A leucine on a helix of the bacterial protein Darcynin 1 lay against a hydrophobic cluster of an 81-residue minibinder. Around it, the target offered charged helical side chains and a strand that hydrogen-bonded to the binder's second strand.

Target sequence: MNHCFLMVQVLPAWLRLSRSERNRLFESEVLSLLPKHPGVSLRHFDCEAYTALCSDVLMLAVPDARALHFFVEALKDSALITEPYFEIRQIIPAWEDGFRAYEAGQEPKVMP

Starting binder: GKYATVIAVYQRENGEIKALDLFKIKEATEEAVEKAEELARKHAKEKGYRIYSIDVKEFDTKKEMNKYASKFAPGTVKNVN

Here is the predicted structure of the unmutated complex.
């Protein structure tokens, strides 16, 4: 597992904020977490024009499951979620090209 | 003058947002803000990052500025002046 897709839904409280306040909250509540969680990075996708399932997807790249867990815990504690401005609809951990990696690595892992 | 922060958010070529810097400015002049932006662009060039965003926020007091900066990891917080 090296990625996670967070499907989030914007809530009315966020929509009442100015654009500048929205930008600053995204920086202070989400992007500020990246230096605190080494190896975690994100990409942000707007999808509200295409689906009713969620308004945005945060695609996280993570080094391991522990890093994902700590980042999601920190995000859930942020004002973005606790105010709330957004609702987490789905947490989808994934492997990029996982089937291809599985076929290439059919040898047993040597792990404690 | 006023106190300010300049936040530079860095992005890899593939679109991943990986890092940021927060520059604290205890005297918010145009020159101090430009210096912070120059430092950010230099850092981005050295690391092969693109600048995703640069945001400037002003504060009336040092206490307000430091409270805002405390949300960020200490290693990302730098002083300009």
């Amino acid at each position: 597992m090296n990625h996670c897709f967070l499907m989030v839904q914007v809530l009315p409280a966020w929509l009442r904020l100015s654009r500048s306040e929205r930008n600053r909250l995204f920086e202070s509540e989400v992007l500020s977490l990246l230096p605190k969680h080494p190896g975690v990075s994100l990409r942000h996708f707007d999808c509200e024009a295409y689906t009713a399932l969620c308004s945005d997807v945060l695609m996280l790249a993570v080094p391991d499951a522990r890093a994902l867990h700590f980042f999601v815990e920190a995000l859930k504690d942020s004002a973005l979620i606790t105010e709330p401005y957004f609702e987490i609809r789905q947490i989808i951990p994934a492997w990029e090209d996982g089937f291809r990696a599985y076929e290439a690595g059919q040898e047993p892992k040597v792990m404690p | 003058g006023k106190y300010a922060t300049v936040i530079a958010v860095y992005q890899r070529e593939n679109g991943e947002i990986k890092a940021l810097d927060l520059f604290k400015i205890k005297e918010a002049t145009e020159e101090a803000v430009e210096k912070a932006e120059e430092l950010a662009r230099k850092h981005a060039k050295e690391k092969g990052y693109r600048i995703y965003s640069i945001d400037v926020k002003e504060f009336d007091t040092k206490k307000e500025m430091n409270k805002y900066a405390s949300k960020f990891a200490p290693g990302t917080v730098k002083n300009v002046n």

All structures and changes in binding were computed, and none was measured. Every mutation was made in the binder and compared with the parent sequence, the best design up to that step.

## Step 1: A19T

Carrying A19T, the design was predicted to bind far more strongly than the parent sequence, and it was carried forward. The alanine on strand 2 had no consistent target contact, threonine only grazed target P35, and binder F72 slipped off target E27. These contacts did not explain so large a gain.

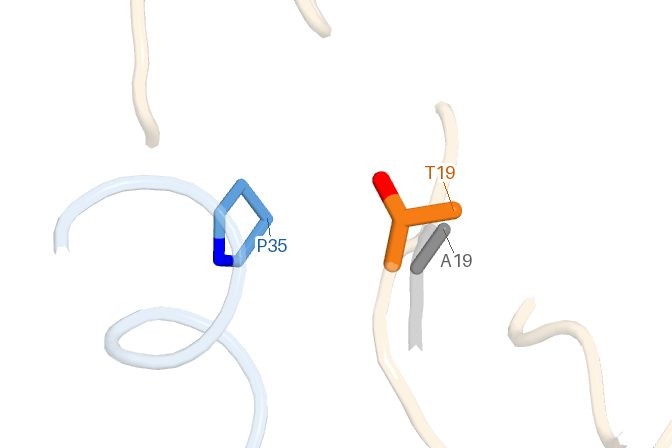
A19T beside target P35, with the old side chain gray, the new one orange and the target blue. In every panel, a dashed line is a polar contact in that particular model; the text goes by what most predictions agree on, which may be fewer bonds.

## Step 2: K57T

The modelled interface for K57T was better than the parent's, and the mutation was kept. On strand 3, threonine still rested against target R24 but removed the positive charge beside it. Relief of that repulsion probably outweighed the losses, which included binder D55's salt bridge to R24.

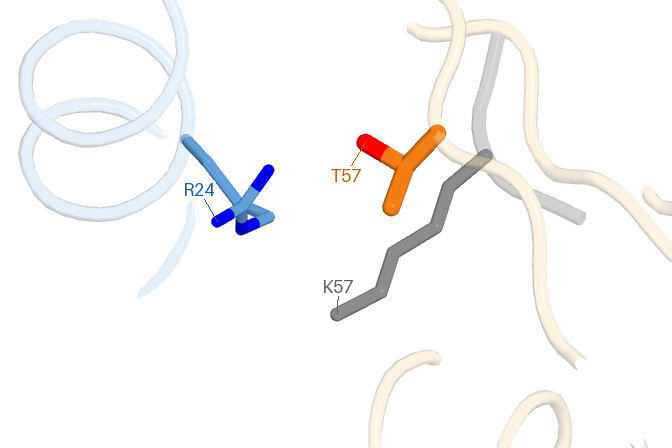
K57T beside target R24.

## Step 3: L20S

The binder was modified through L20S, and its predicted affinity fell sharply. The leucine on strand 2 had lain against target L31, whereas serine made no lasting contact. A small polar side chain presumably left that hydrophobic surface poorly covered.

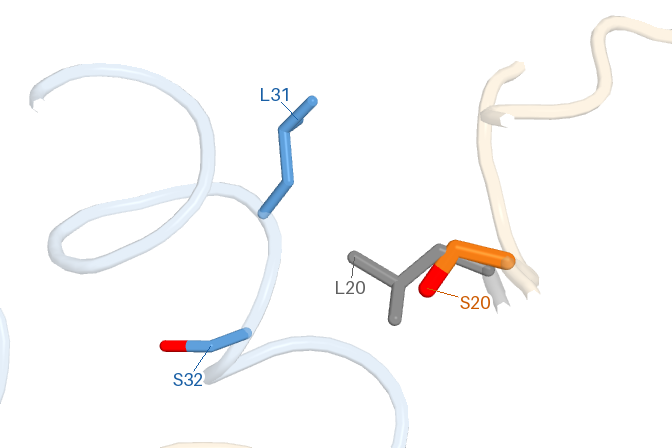
L20S with target L31 and S32.

## Step 4: K18V

Tighter binding was computed for K18V, which joined the parent sequence. Lysine on strand 2 had leaned on target S41; valine lightly brushed target L34, V40 and S41. Binder R12 gained a hydrogen bond to S41, and binder A73 met target K36. Valine's preference for strands may have steadied this edge.

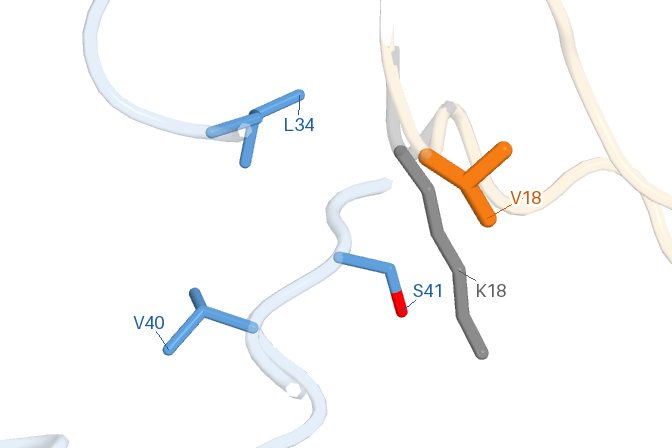
K18V with target L34, V40 and S41.

## Step 5: L20F

When L20F went into the binder, predicted affinity dropped steeply. The ring kept target L31 and reached S32 and P35, but binder I17 lost its hold on target L31 and L34. Taken with L20S, this suggested that the position needed a hydrophobic group small enough to leave its neighbours in place.

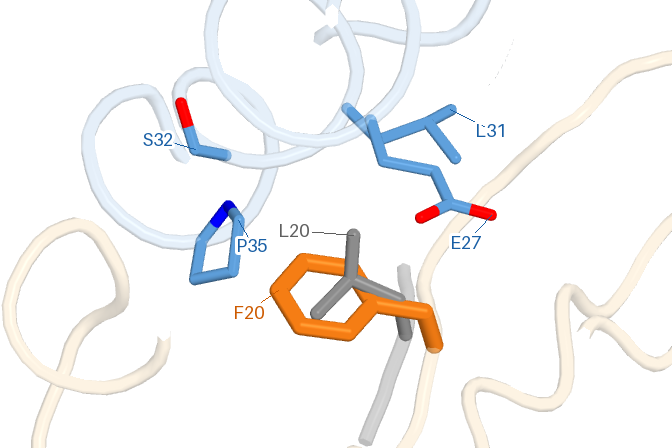
L20F with target E27, L31, S32 and P35.

## Step 6: E16D

With E16D, the design was expected to bind about as well as the parent sequence, which was retained. The shorter acid on strand 2 stayed against target R43 but lost the hydrogen bond to target S41, so that bond seemed to contribute little.

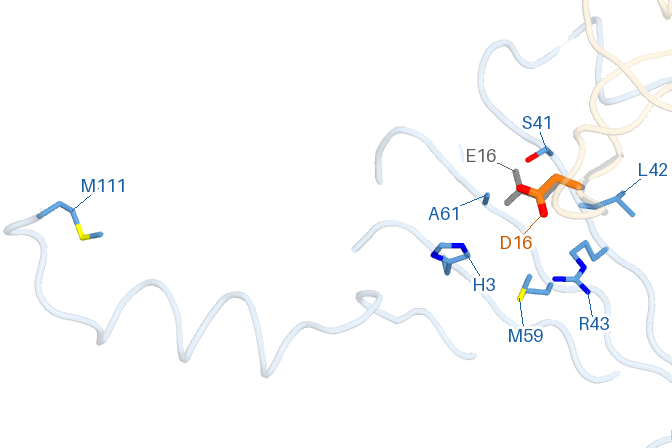
E16D among target residues including S41, L42 and R43.

## Step 7: F72S

The predicted interface for F72S was far worse than the parent's. From a binder loop, the ring had spanned target E27, S28 and S32; serine reached only S28. Binder Y68 also lost contacts with that helix, so the ring may have both covered the target and supported its neighbour.

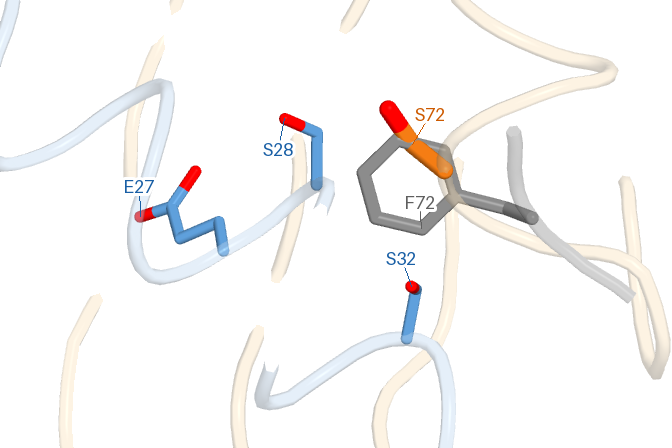
F72S with target E27, S28 and S32.

## Step 8: I17W

I17W was introduced, and modelled affinity fell. Tryptophan preserved the backbone hydrogen bond from strand 2 to target L42 and reached target F26 and H44, but gave up L34. The bulky ring perhaps fitted less comfortably despite its wider reach.

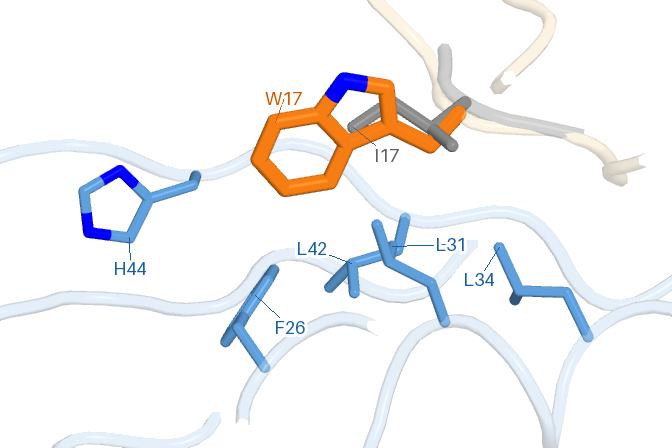
I17W with target F26, L31, L34, L42 and H44.

## Step 9: G15V and F72T

Much weaker binding was computed for G15V with F72T. Position 15 on strand 2 skimmed target L42 and R43 before and after, while threonine at 72 lost target E27 and S32. The resemblance to F72S pointed to the missing ring, although the two mutations were not separated.

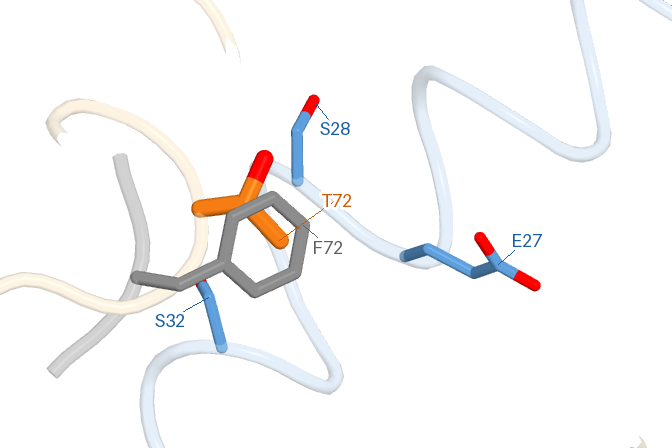
F72T with target E27, S28 and S32.

## Step 10: I17M

When I17M was put in, predicted affinity held, and the parent sequence stood. Methionine traded target L34 for R43 while keeping L31 and the backbone bond to L42. A flexible hydrophobic chain apparently fitted more easily than tryptophan had.

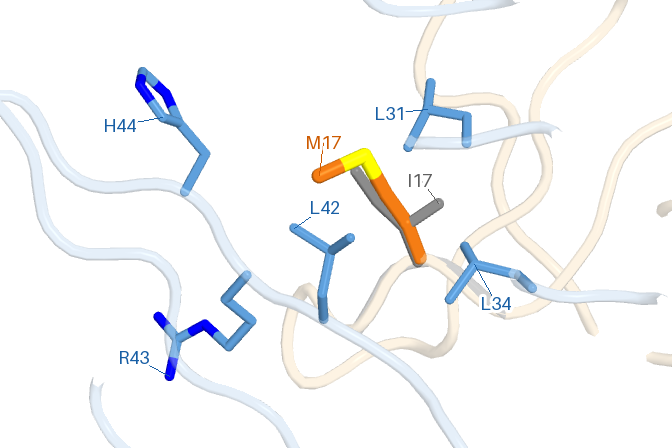
I17M with target L31, L34, L42, R43 and H44.

## Step 11: D55F

Carrying D55F, the design was predicted to be a weaker binder than its parent. Phenylalanine on strand 3 removed a negative charge near target E27, stayed against that residue and added target N23. The contacts looked favorable and left the decline unexplained, though this polar patch may have suited a nonpolar ring poorly.

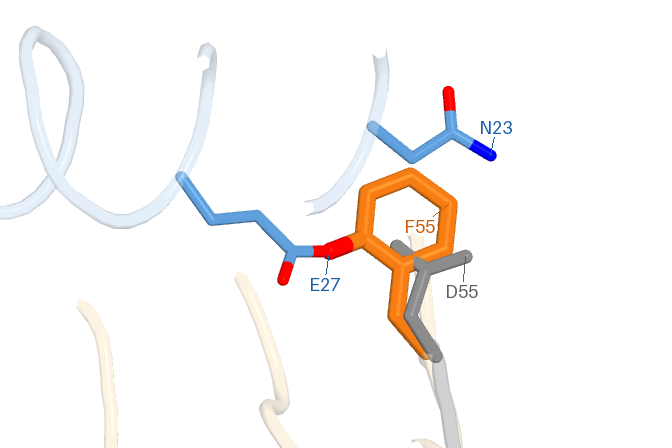
D55F with target N23 and E27.

## Step 12: S53K

The computed interface for S53K was about equal to the parent's, and the mutation was not kept. Serine on strand 3 had scarcely reached target E27, whereas lysine formed a salt bridge with it. The cost of drawing both charges out of water may have cancelled their attraction.

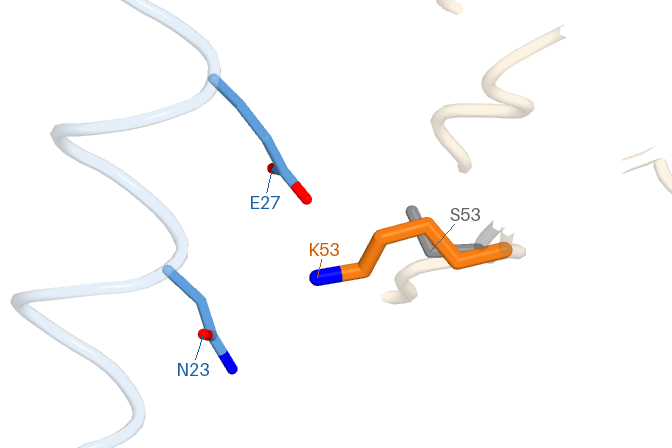
S53K with target N23 and E27.

## Step 13: I17T and A73L

The binder received I17T and A73L, and its predicted affinity held steady, so neither was adopted. Threonine kept target L34 and the backbone bond but no longer packed against target L31 or L42. In the loop, leucine added target P35 to the existing K36 contact. A loss and a gain may have offset each other, but neither mutation was tried alone.

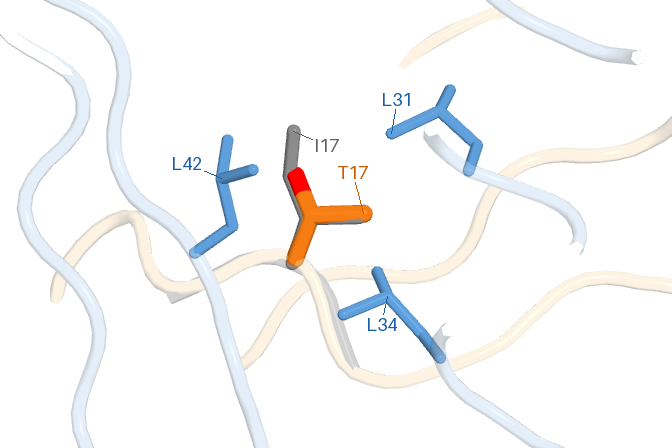
I17T with target L31, L34 and L42.

## Step 14: Y68L

Essentially unaltered binding was computed for Y68L, and tyrosine stayed. On helix 2, it had touched target R24 and S28 and hydrogen-bonded to the R24 backbone. Leucine kept only the packing against R24, which suggested that bulk mattered more here than the hydroxyl.

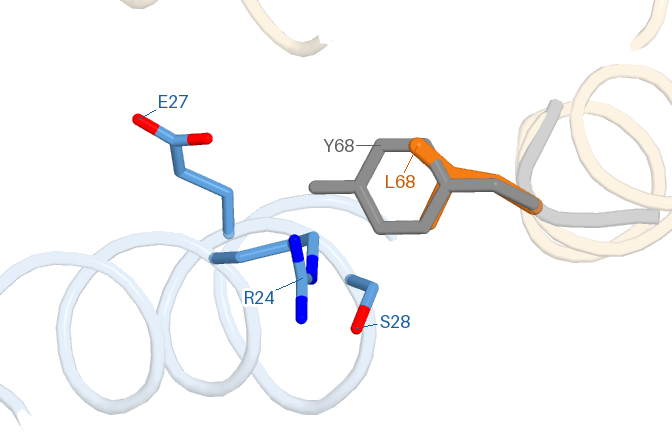
Y68L with target R24, E27 and S28.

## Step 15: G15S

With G15S in the binder, modelled affinity stayed about level, and the parent was unchanged. Glycine had only skirted target L42 and R43; serine settled against R43, apparently too modest an addition to matter.

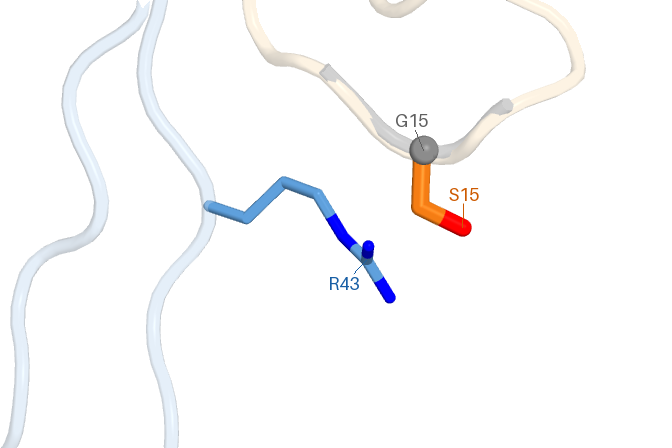
G15S beside target R43.

## Step 16: I7V and T57W

Carrying I7V and T57W, the design was predicted to bind more strongly and became the parent sequence. Position 7 on strand 1 touched target E27 either way. Where threonine had met only target R24, tryptophan lay across S20, N23, R24 and E27 and hydrogen-bonded to E27. Binder F59 also met R24. The broad indole, with its hydrogen-bond donor, was the likelier contributor, though its effect was not isolated.

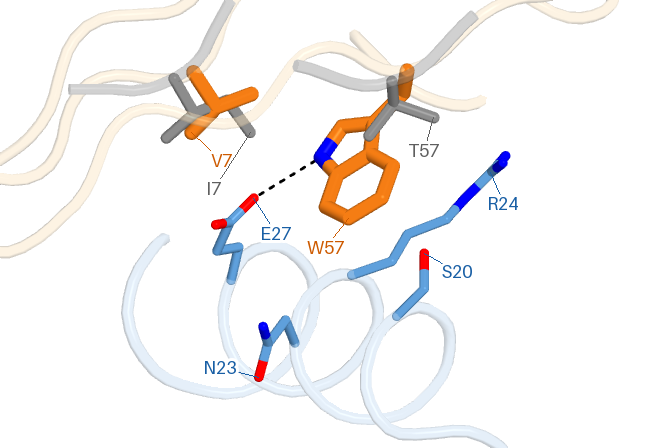
T57W and I7V with target S20, N23, R24 and E27.

## Step 17: Y68P

The modelled interface for Y68P was worse than the parent's. Proline lost tyrosine's contacts with target R24 and S28, and binder W57 came away from target S20 and N23. Lacking a backbone amide hydrogen, proline may also have distorted helix 2.

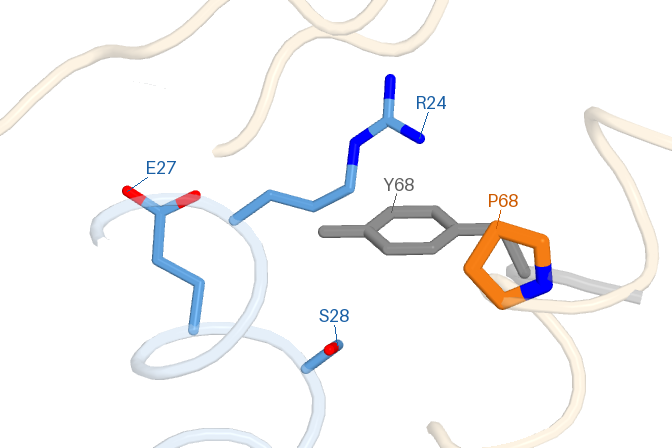
Y68P with target R24, E27 and S28.

## Step 18: N14D and Y68A

N14D and Y68A were made together, and predicted affinity fell. Loop position 14 remained at the fringe of target R43 despite its new negative charge. Alanine hardly reached target R24, and binder W57 and F72 stopped packing against target E27. Lost bulk at 68 fitted the leucine and proline results, but N14D could have contributed.

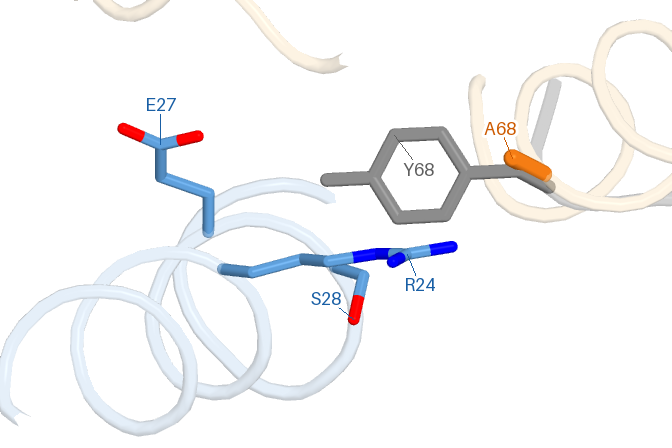
Y68A with target R24, E27 and S28.

## Step 19: K71Q

Binding computed for K71Q was about unchanged, and lysine was retained. Glutamine on helix 2 replaced the salt bridge to target E29 with a hydrogen bond and kept a backbone hydrogen bond with target K36, while losing S28 and S32. A neutral polar partner seemed sufficient.

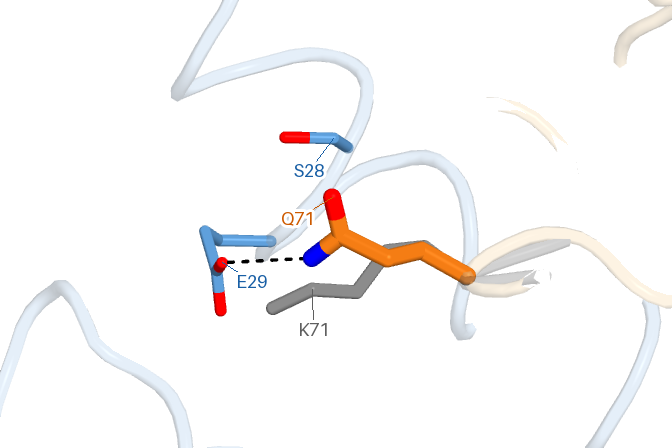
K71Q with target S28 and E29.

## The design and its target

The best design came from step 16. It differed from the start by I7V, K18V, A19T and K57W and was predicted to bind far better, with a confidently modelled interface.

Final binder: GKYATVVAVYQRENGEIVTLDLFKIKEATEEAVEKAEELARKHAKEKGYRIYSIDVWEFDTKKEMNKYASKFAPGTVKNVN

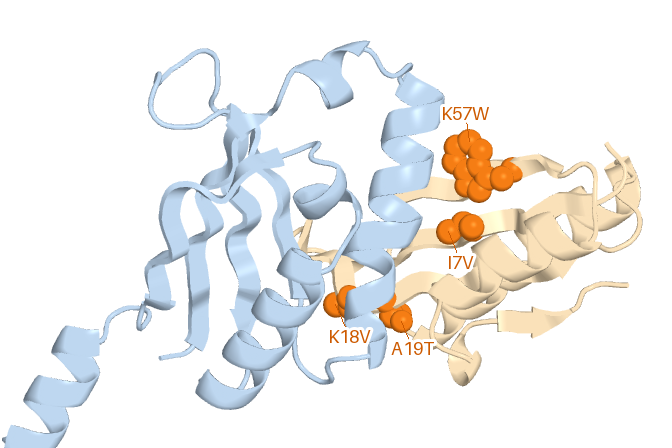
The final complex, with the target pale blue, the binder pale orange and side chains that differ from the start as orange spheres.

The predictions favored a binder that covered target L31 with the aliphatic V9, I17 and L20 and paired the backbone of position 17 with target L42. Leucine was strongly preferred at 20, and isoleucine or methionine served at 17. The β-branched V18 and T19 helped on the same strand despite little direct contact.

Along the target's helical face, the models favored phenylalanine at binder position 72, a substantial side chain such as tyrosine or leucine at 68, and an uncharged residue at 57 beside target R24, best of all tryptophan accompanied by V7. Individual polar contacts at binder positions 16, 53 and 71 made little predicted difference. The choices to avoid, on these predictions, were serine or phenylalanine at 20, small polar residues at 72, tryptophan at 17, phenylalanine at 55, lysine at 57, and proline or possibly alanine at 68.